Designing a minibinder against the kinase RsbW

This site on the serine/threonine-protein kinase RsbW, from Candidatus Kryptonia, poses a problem of mixed chemistry. Its helices display leucine, isoleucine and tyrosine alongside acidic and basic side chains. A binder must cover greasy surface while compensating any charged group it takes out of water.

Target sequence: MTLEIKERLDIGKISDLRAKVKDFLLSNEIDDETAGDVELVVSEILTNIYKHSYKGNDGDVVIRVWVNDEKIEISIRDFGEKFAPEKVKEPDPEVLADHGYGLYIASQIMDKIEYILSHESGMEVILTKYLKKNG

Starting binder, 81 residues: MTEKEKREKELFDSAREYLVLNLQVQDKEAALYALYSARIANGDGPVEVLLAEYEEGLQRVADVFNPLKEKVDARIDALQQ

All structures and outcomes here are computed, and none has been confirmed by experiment. Replacements are always in the binder, which meets the target with two helices.

1. What does L23→M do in helix 1, where leucine rests against target R18 and L40 and makes a backbone hydrogen bond with that arginine? Prediction: Computed binding is essentially unchanged, and the start remains the running best. Methionine keeps these contacts and also reaches target E39 and S43, to no evident benefit.

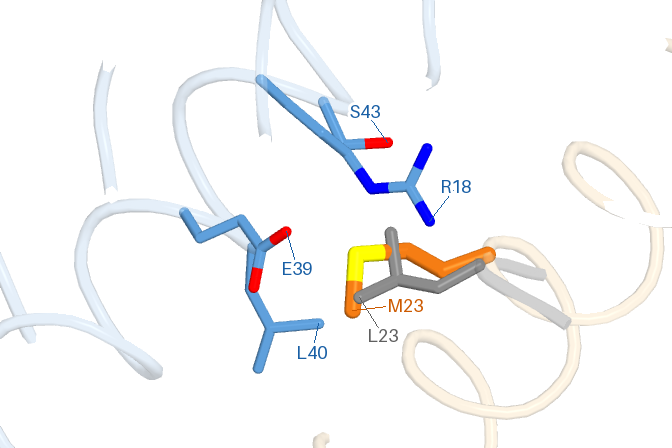
L23→M, with the old side chain in gray, the new one in orange, and target R18, E39, L40 and S43 in blue. In every panel, a dashed line is a polar contact in that particular model; the text counts only contacts that most of the models share.

2. In helix 2, D73 touches and hydrogen-bonds to target Y101, while D77 has no lasting contact. How do D73→M and D77→E fare together? Prediction: Computed binding goes up, and this design becomes the running best. The binder shifts, M73 lies against target Y101 and I105, and E77 grazes that tyrosine. Methionine probably suits this hydrophobic patch better than aspartate, though neither replacement is tested alone.

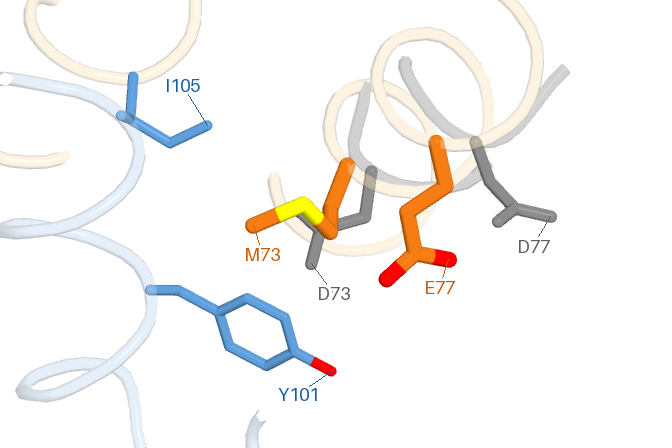
D73→M and D77→E near target Y101 and I105, with the old binder laid onto the new pose.

3. Y18 in helix 1 also lies against target Y101 and I105. What happens when Y18→F removes its hydroxyl? Prediction: The design scores far below the running best. Phenylalanine keeps target Y101 but loses I105, and binder R16 loses its salt bridge to target E33, although hydrogen bonds form elsewhere. The hydroxyl may help seat the helix, but the contacts do not show how.

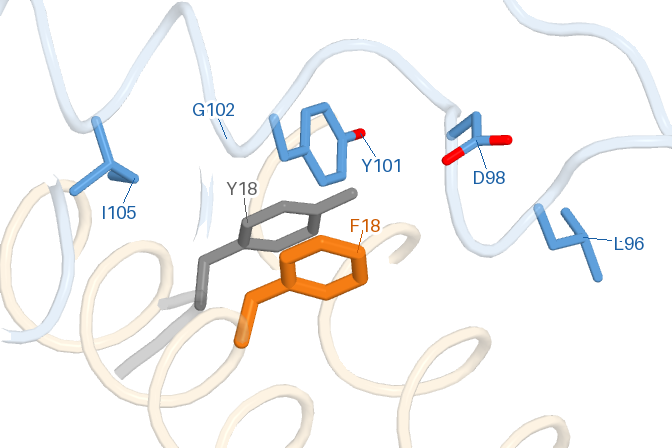
Y18→F among target L96, D98, Y101, G102 and I105.

4. Neither A62 nor N66 in helix 2 touches the target consistently. What follows from A62→K and N66→A? Prediction: The pair is predicted to be tolerated, and the running best stays. The new side chains make no lasting contact either, which probably explains the indifference.

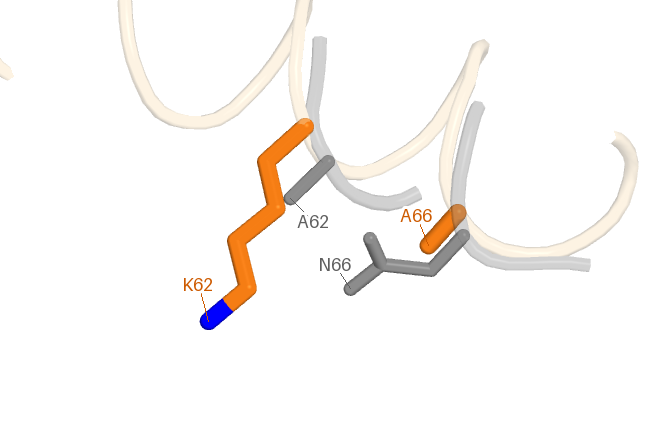
A62→K and N66→A, with no target residue close enough to draw.

5. In helix 1, N22 hydrogen-bonds to target E44 and D27 forms a salt bridge with target R18. What do N22→Y and D27→W bring? Prediction: Computed binding goes down sharply against the running best. In a shifted pose, Y22 hydrogen-bonds to the backbone of target H99, while W27 covers target I11, I14, R18 and S43 and hydrogen-bonds to T47. These contacts apparently cannot repay the lost polar pairings, though either replacement could be responsible.

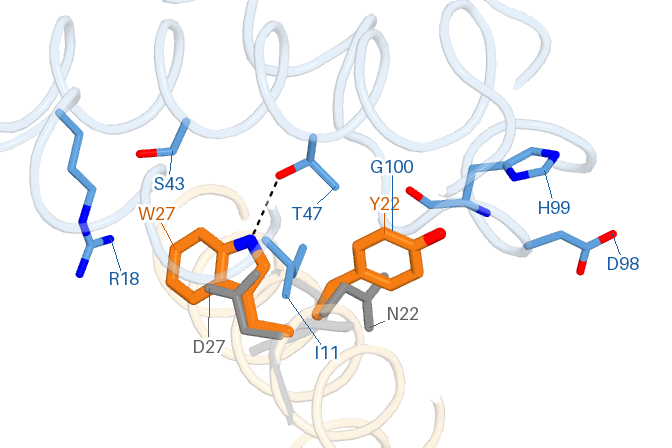
D27→W and N22→Y near target I11, R18, T47 and H99, with the old binder laid onto the new pose.

6. What is the effect of L23→A, which shortens the side chain resting on target R18 and L40? Prediction: The design scores about level with the running best and is not kept. Alanine only brushes target R18, L40 and S43, suggesting that leucine's bulk contributes little here.

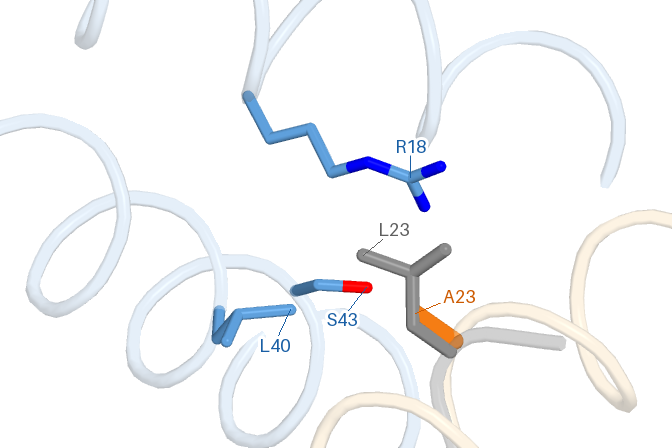
L23→A beside target R18, L40 and S43.

7. Q80, near the end of helix 2, leans on target Y104 and hydrogen-bonds to it. How does Q80→D compare with the running best? Prediction: It is predicted to be very damaging. Aspartate retains those interactions, but binder R16 loses its salt bridge to target E33, and binder Y18 leaves target Y101. The added negative charge may be unwelcome, but the local contacts do not explain the drop.

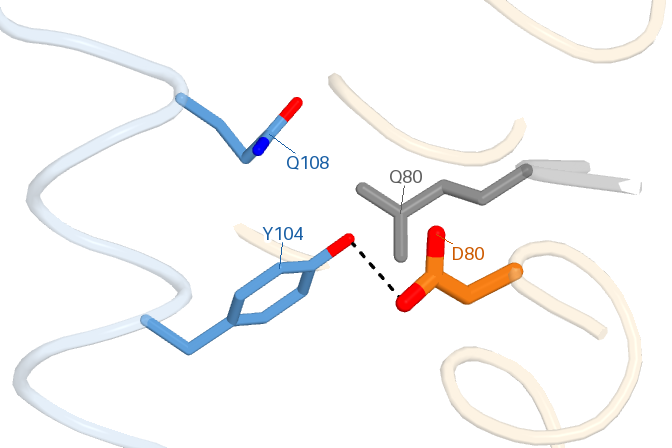
Q80→D beside target Y104 and Q108.

8. Q26 in helix 1 touches target I14 and T47 and hydrogen-bonds to target R18 and the I11 backbone, while binder M73 covers target Y101 and I105. What comes of Q26→M with M73→W? Prediction: The design is predicted to bind much worse than the running best. M26 retains only target I14. W73 adds target Y104, but binder Y18 loses target Y101. Poorer fit at position 26, crowding by tryptophan, or both could be the cause.

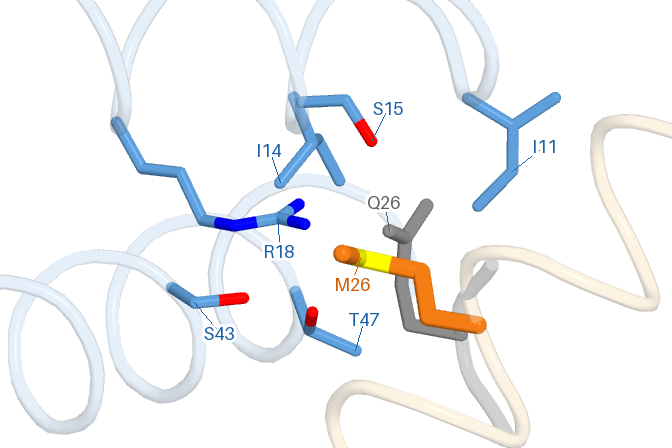
Q26→M among target I11, I14, R18 and T47.

9. F12 in helix 1 sits against target D37 and I109. What does F12→M change? Prediction: Predicted binding is improved, giving a new running best. Methionine touches target Q108 and I109, while binder R16 gains contact with target D37 and L40, and binder L19 with target I109. A flexible chain in place of the rigid ring plausibly lets the helix settle more closely.

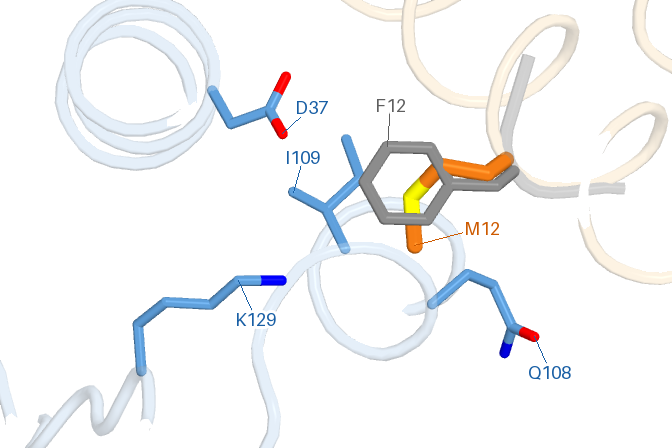
F12→M near target D37, Q108, I109 and K129.

10. R16 in helix 1 forms salt bridges with target E33 and D37 and touches L40, while binder N22 hydrogen-bonds to target E44. How do R16→K and N22→S perform? Prediction: The pair scores far below the running best. Lysine keeps the salt bridges but trades target L40 for I109, and serine scarcely reaches target E44. The lost hydrogen bond is a likely cost, though lysine may contribute too.

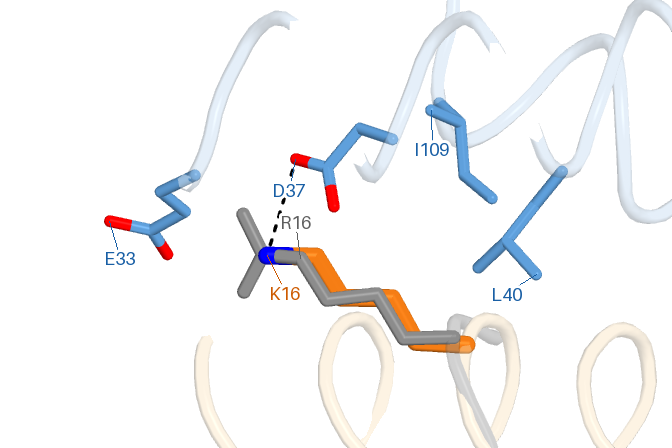
R16→K near target E33, D37, L40 and I109.

11. What if R16→K, at the position facing target E33, D37 and L40, is instead paired with M12→Q, where methionine contacts target Q108 and I109? Prediction: Predicted binding is reduced relative to the running best. Lysine again keeps the salt bridges and swaps target L40 for I109, while glutamine merely skims target Q108. Lost nonpolar contact at either position may be the reason.

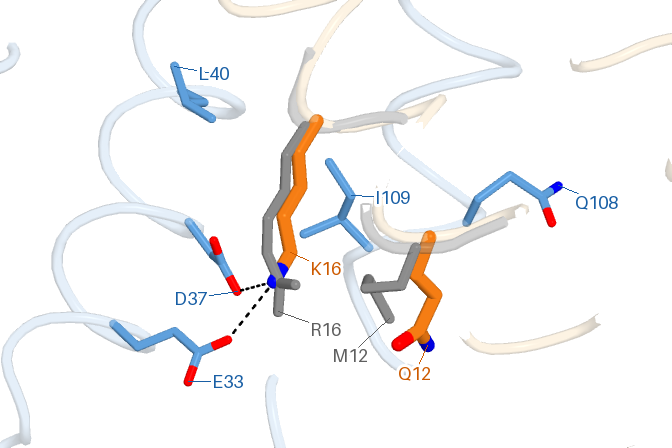
R16→K and M12→Q near target E33, D37, L40, Q108 and I109.

12. L19 in helix 1 nestles among target L40, V41, E44, I105, A106 and I109, and I76 in helix 2 touches target I105. What results from L19→Y with I76→V? Prediction: Computed binding goes down steeply from the running best. The binder can no longer be placed reliably, so its contacts cannot be read. Tyrosine is probably too large for this mostly nonpolar pocket, although the valine's share is unknown.

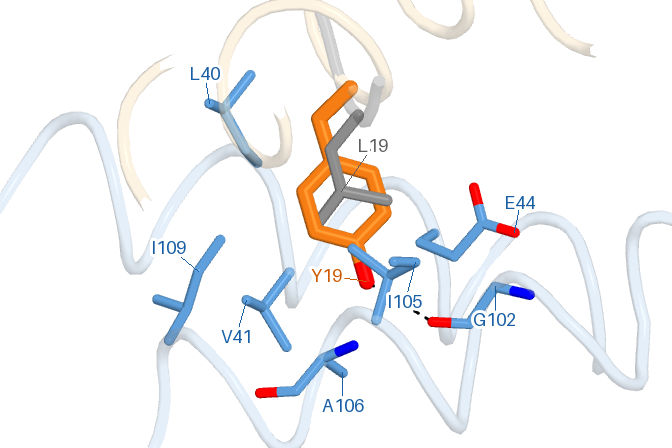
L19→Y among target L40, V41, E44, I105, A106 and I109.

13. In helix 1, V25 has no lasting target contact, while Q26 touches target I14 and T47 and hydrogen-bonds to target R18 and the I11 backbone. Where do V25→W and Q26→I lead? Prediction: The pair is predicted to be advantageous and joins the running best. I26 gives up the hydrogen bonds and lies against target I11, I14 and T47, while W25 finds no steady partner. A branched hydrocarbon plausibly suits the target's isoleucines, but an indirect effect of tryptophan cannot be excluded.

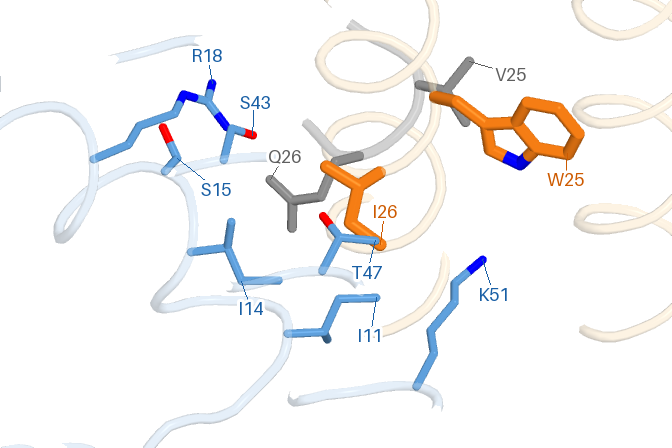
Q26→I and V25→W near target I11, I14, T47 and K51.

14. In helix 2, I76 contacts target I105 and Q80 hydrogen-bonds to target Y104. What do I76→M and Q80→A do? Prediction: Predicted binding is about unchanged, so the running best stands. M76 reaches target Y101 as well as I105, and A80 loses touch with the target. Either the hydrogen bond matters little or methionine offsets its loss.

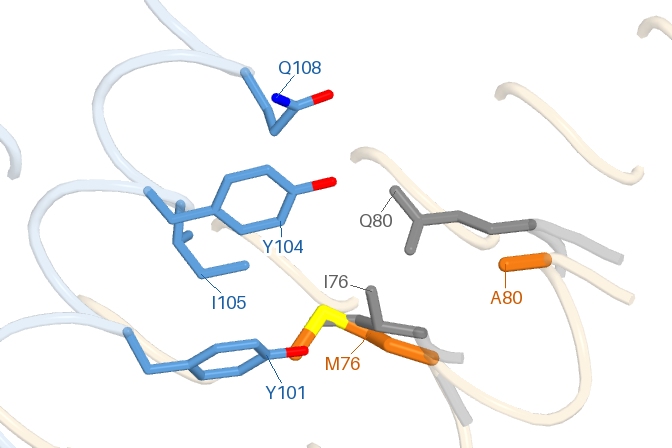
I76→M and Q80→A near target Y101, Y104, I105 and Q108.

15. A15 in helix 1 touches target I109, and binder Q80 hydrogen-bonds to target Y104. How does a design with A15→L and Q80→K fare? Prediction: It scores about the same as the running best and is not carried forward. Lysine keeps the hydrogen bond and leucine adds target I105. However, binder M12, L19 and I76 lose target I109, A106 and I105 respectively, so gains and losses may cancel.

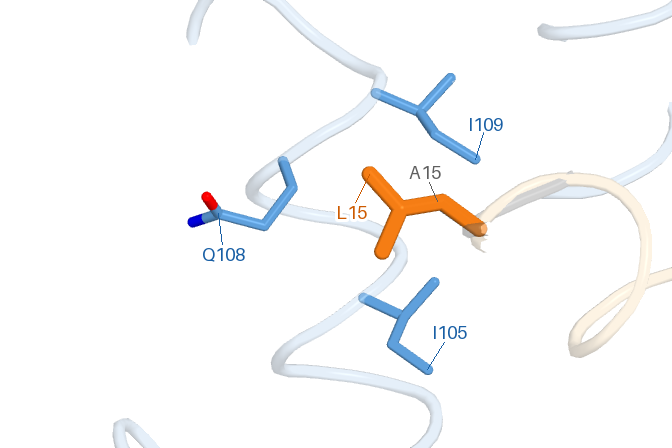
A15→L beside target I105, Q108 and I109.

16. Binder L23 now rests on target R18 and S43. What is the effect of L23→H? Prediction: The design is predicted to bind far worse than the running best. Histidine hydrogen-bonds to target R18 and touches both it and L40, so the contacts alone do not explain the loss. Since methionine and alanine are tolerated in earlier designs, a rigid polar ring may be costly to bury here.

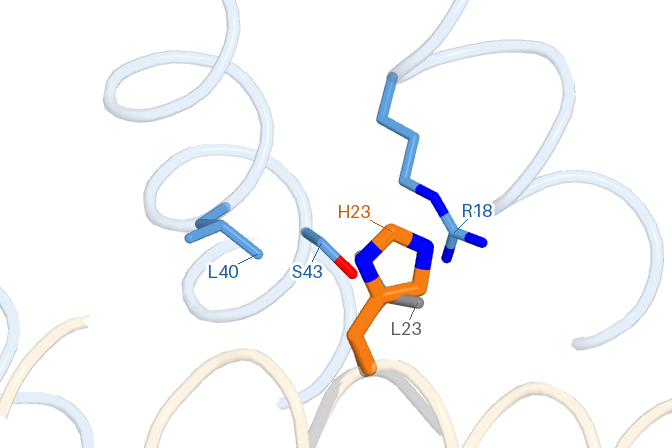
L23→H beside target R18, L40 and S43.

The overall best is design 13, which carries F12→M, V25→W, Q26→I, D73→M and D77→E. It is predicted to bind far better than the start, with a confidently modelled interface.

Final sequence: MTEKEKREKELMDSAREYLVLNLQWIDKEAALYALYSARIANGDGPVEVLLAEYEEGLQRVADVFNPLKEKVMARIEALQQ

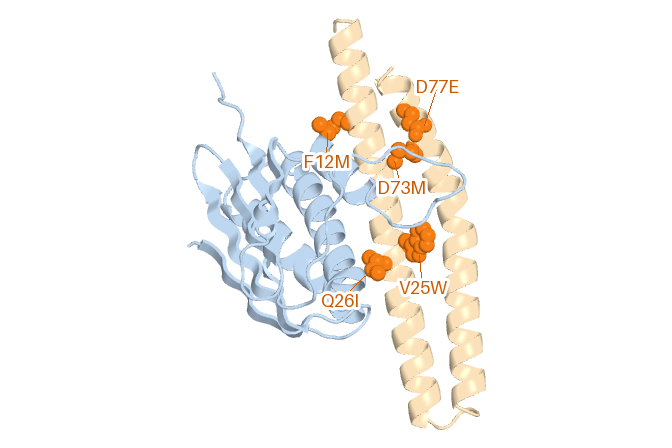
The final complex, with the target in pale blue, the binder in pale orange, and side chains that differ from the start as orange spheres.

For this target, the predictions favor a hydrophobic core of moderately sized side chains. Binder L19 fills the pocket around target L40, V41, I105 and I109, with flexible M12 nearby. Binder Y18 and M73 cover target Y101 and I105, and branched I26 meets target I11 and I14. Around this core, the favored designs keep polar partners for the target's charges: R16 for target E33 and D37, N22 for target E44, and D27 for target R18.

Binder positions 15, 23, 62, 66, 76 and 80 allow some variation, but the predictions argue against histidine at 23, aspartate at 80 and phenylalanine at 18. On the less certain evidence of paired replacements, they also disfavor large aromatics at 19, 22, 27 and 73, glutamine at 12, lysine at 16, serine at 22 and methionine at 26.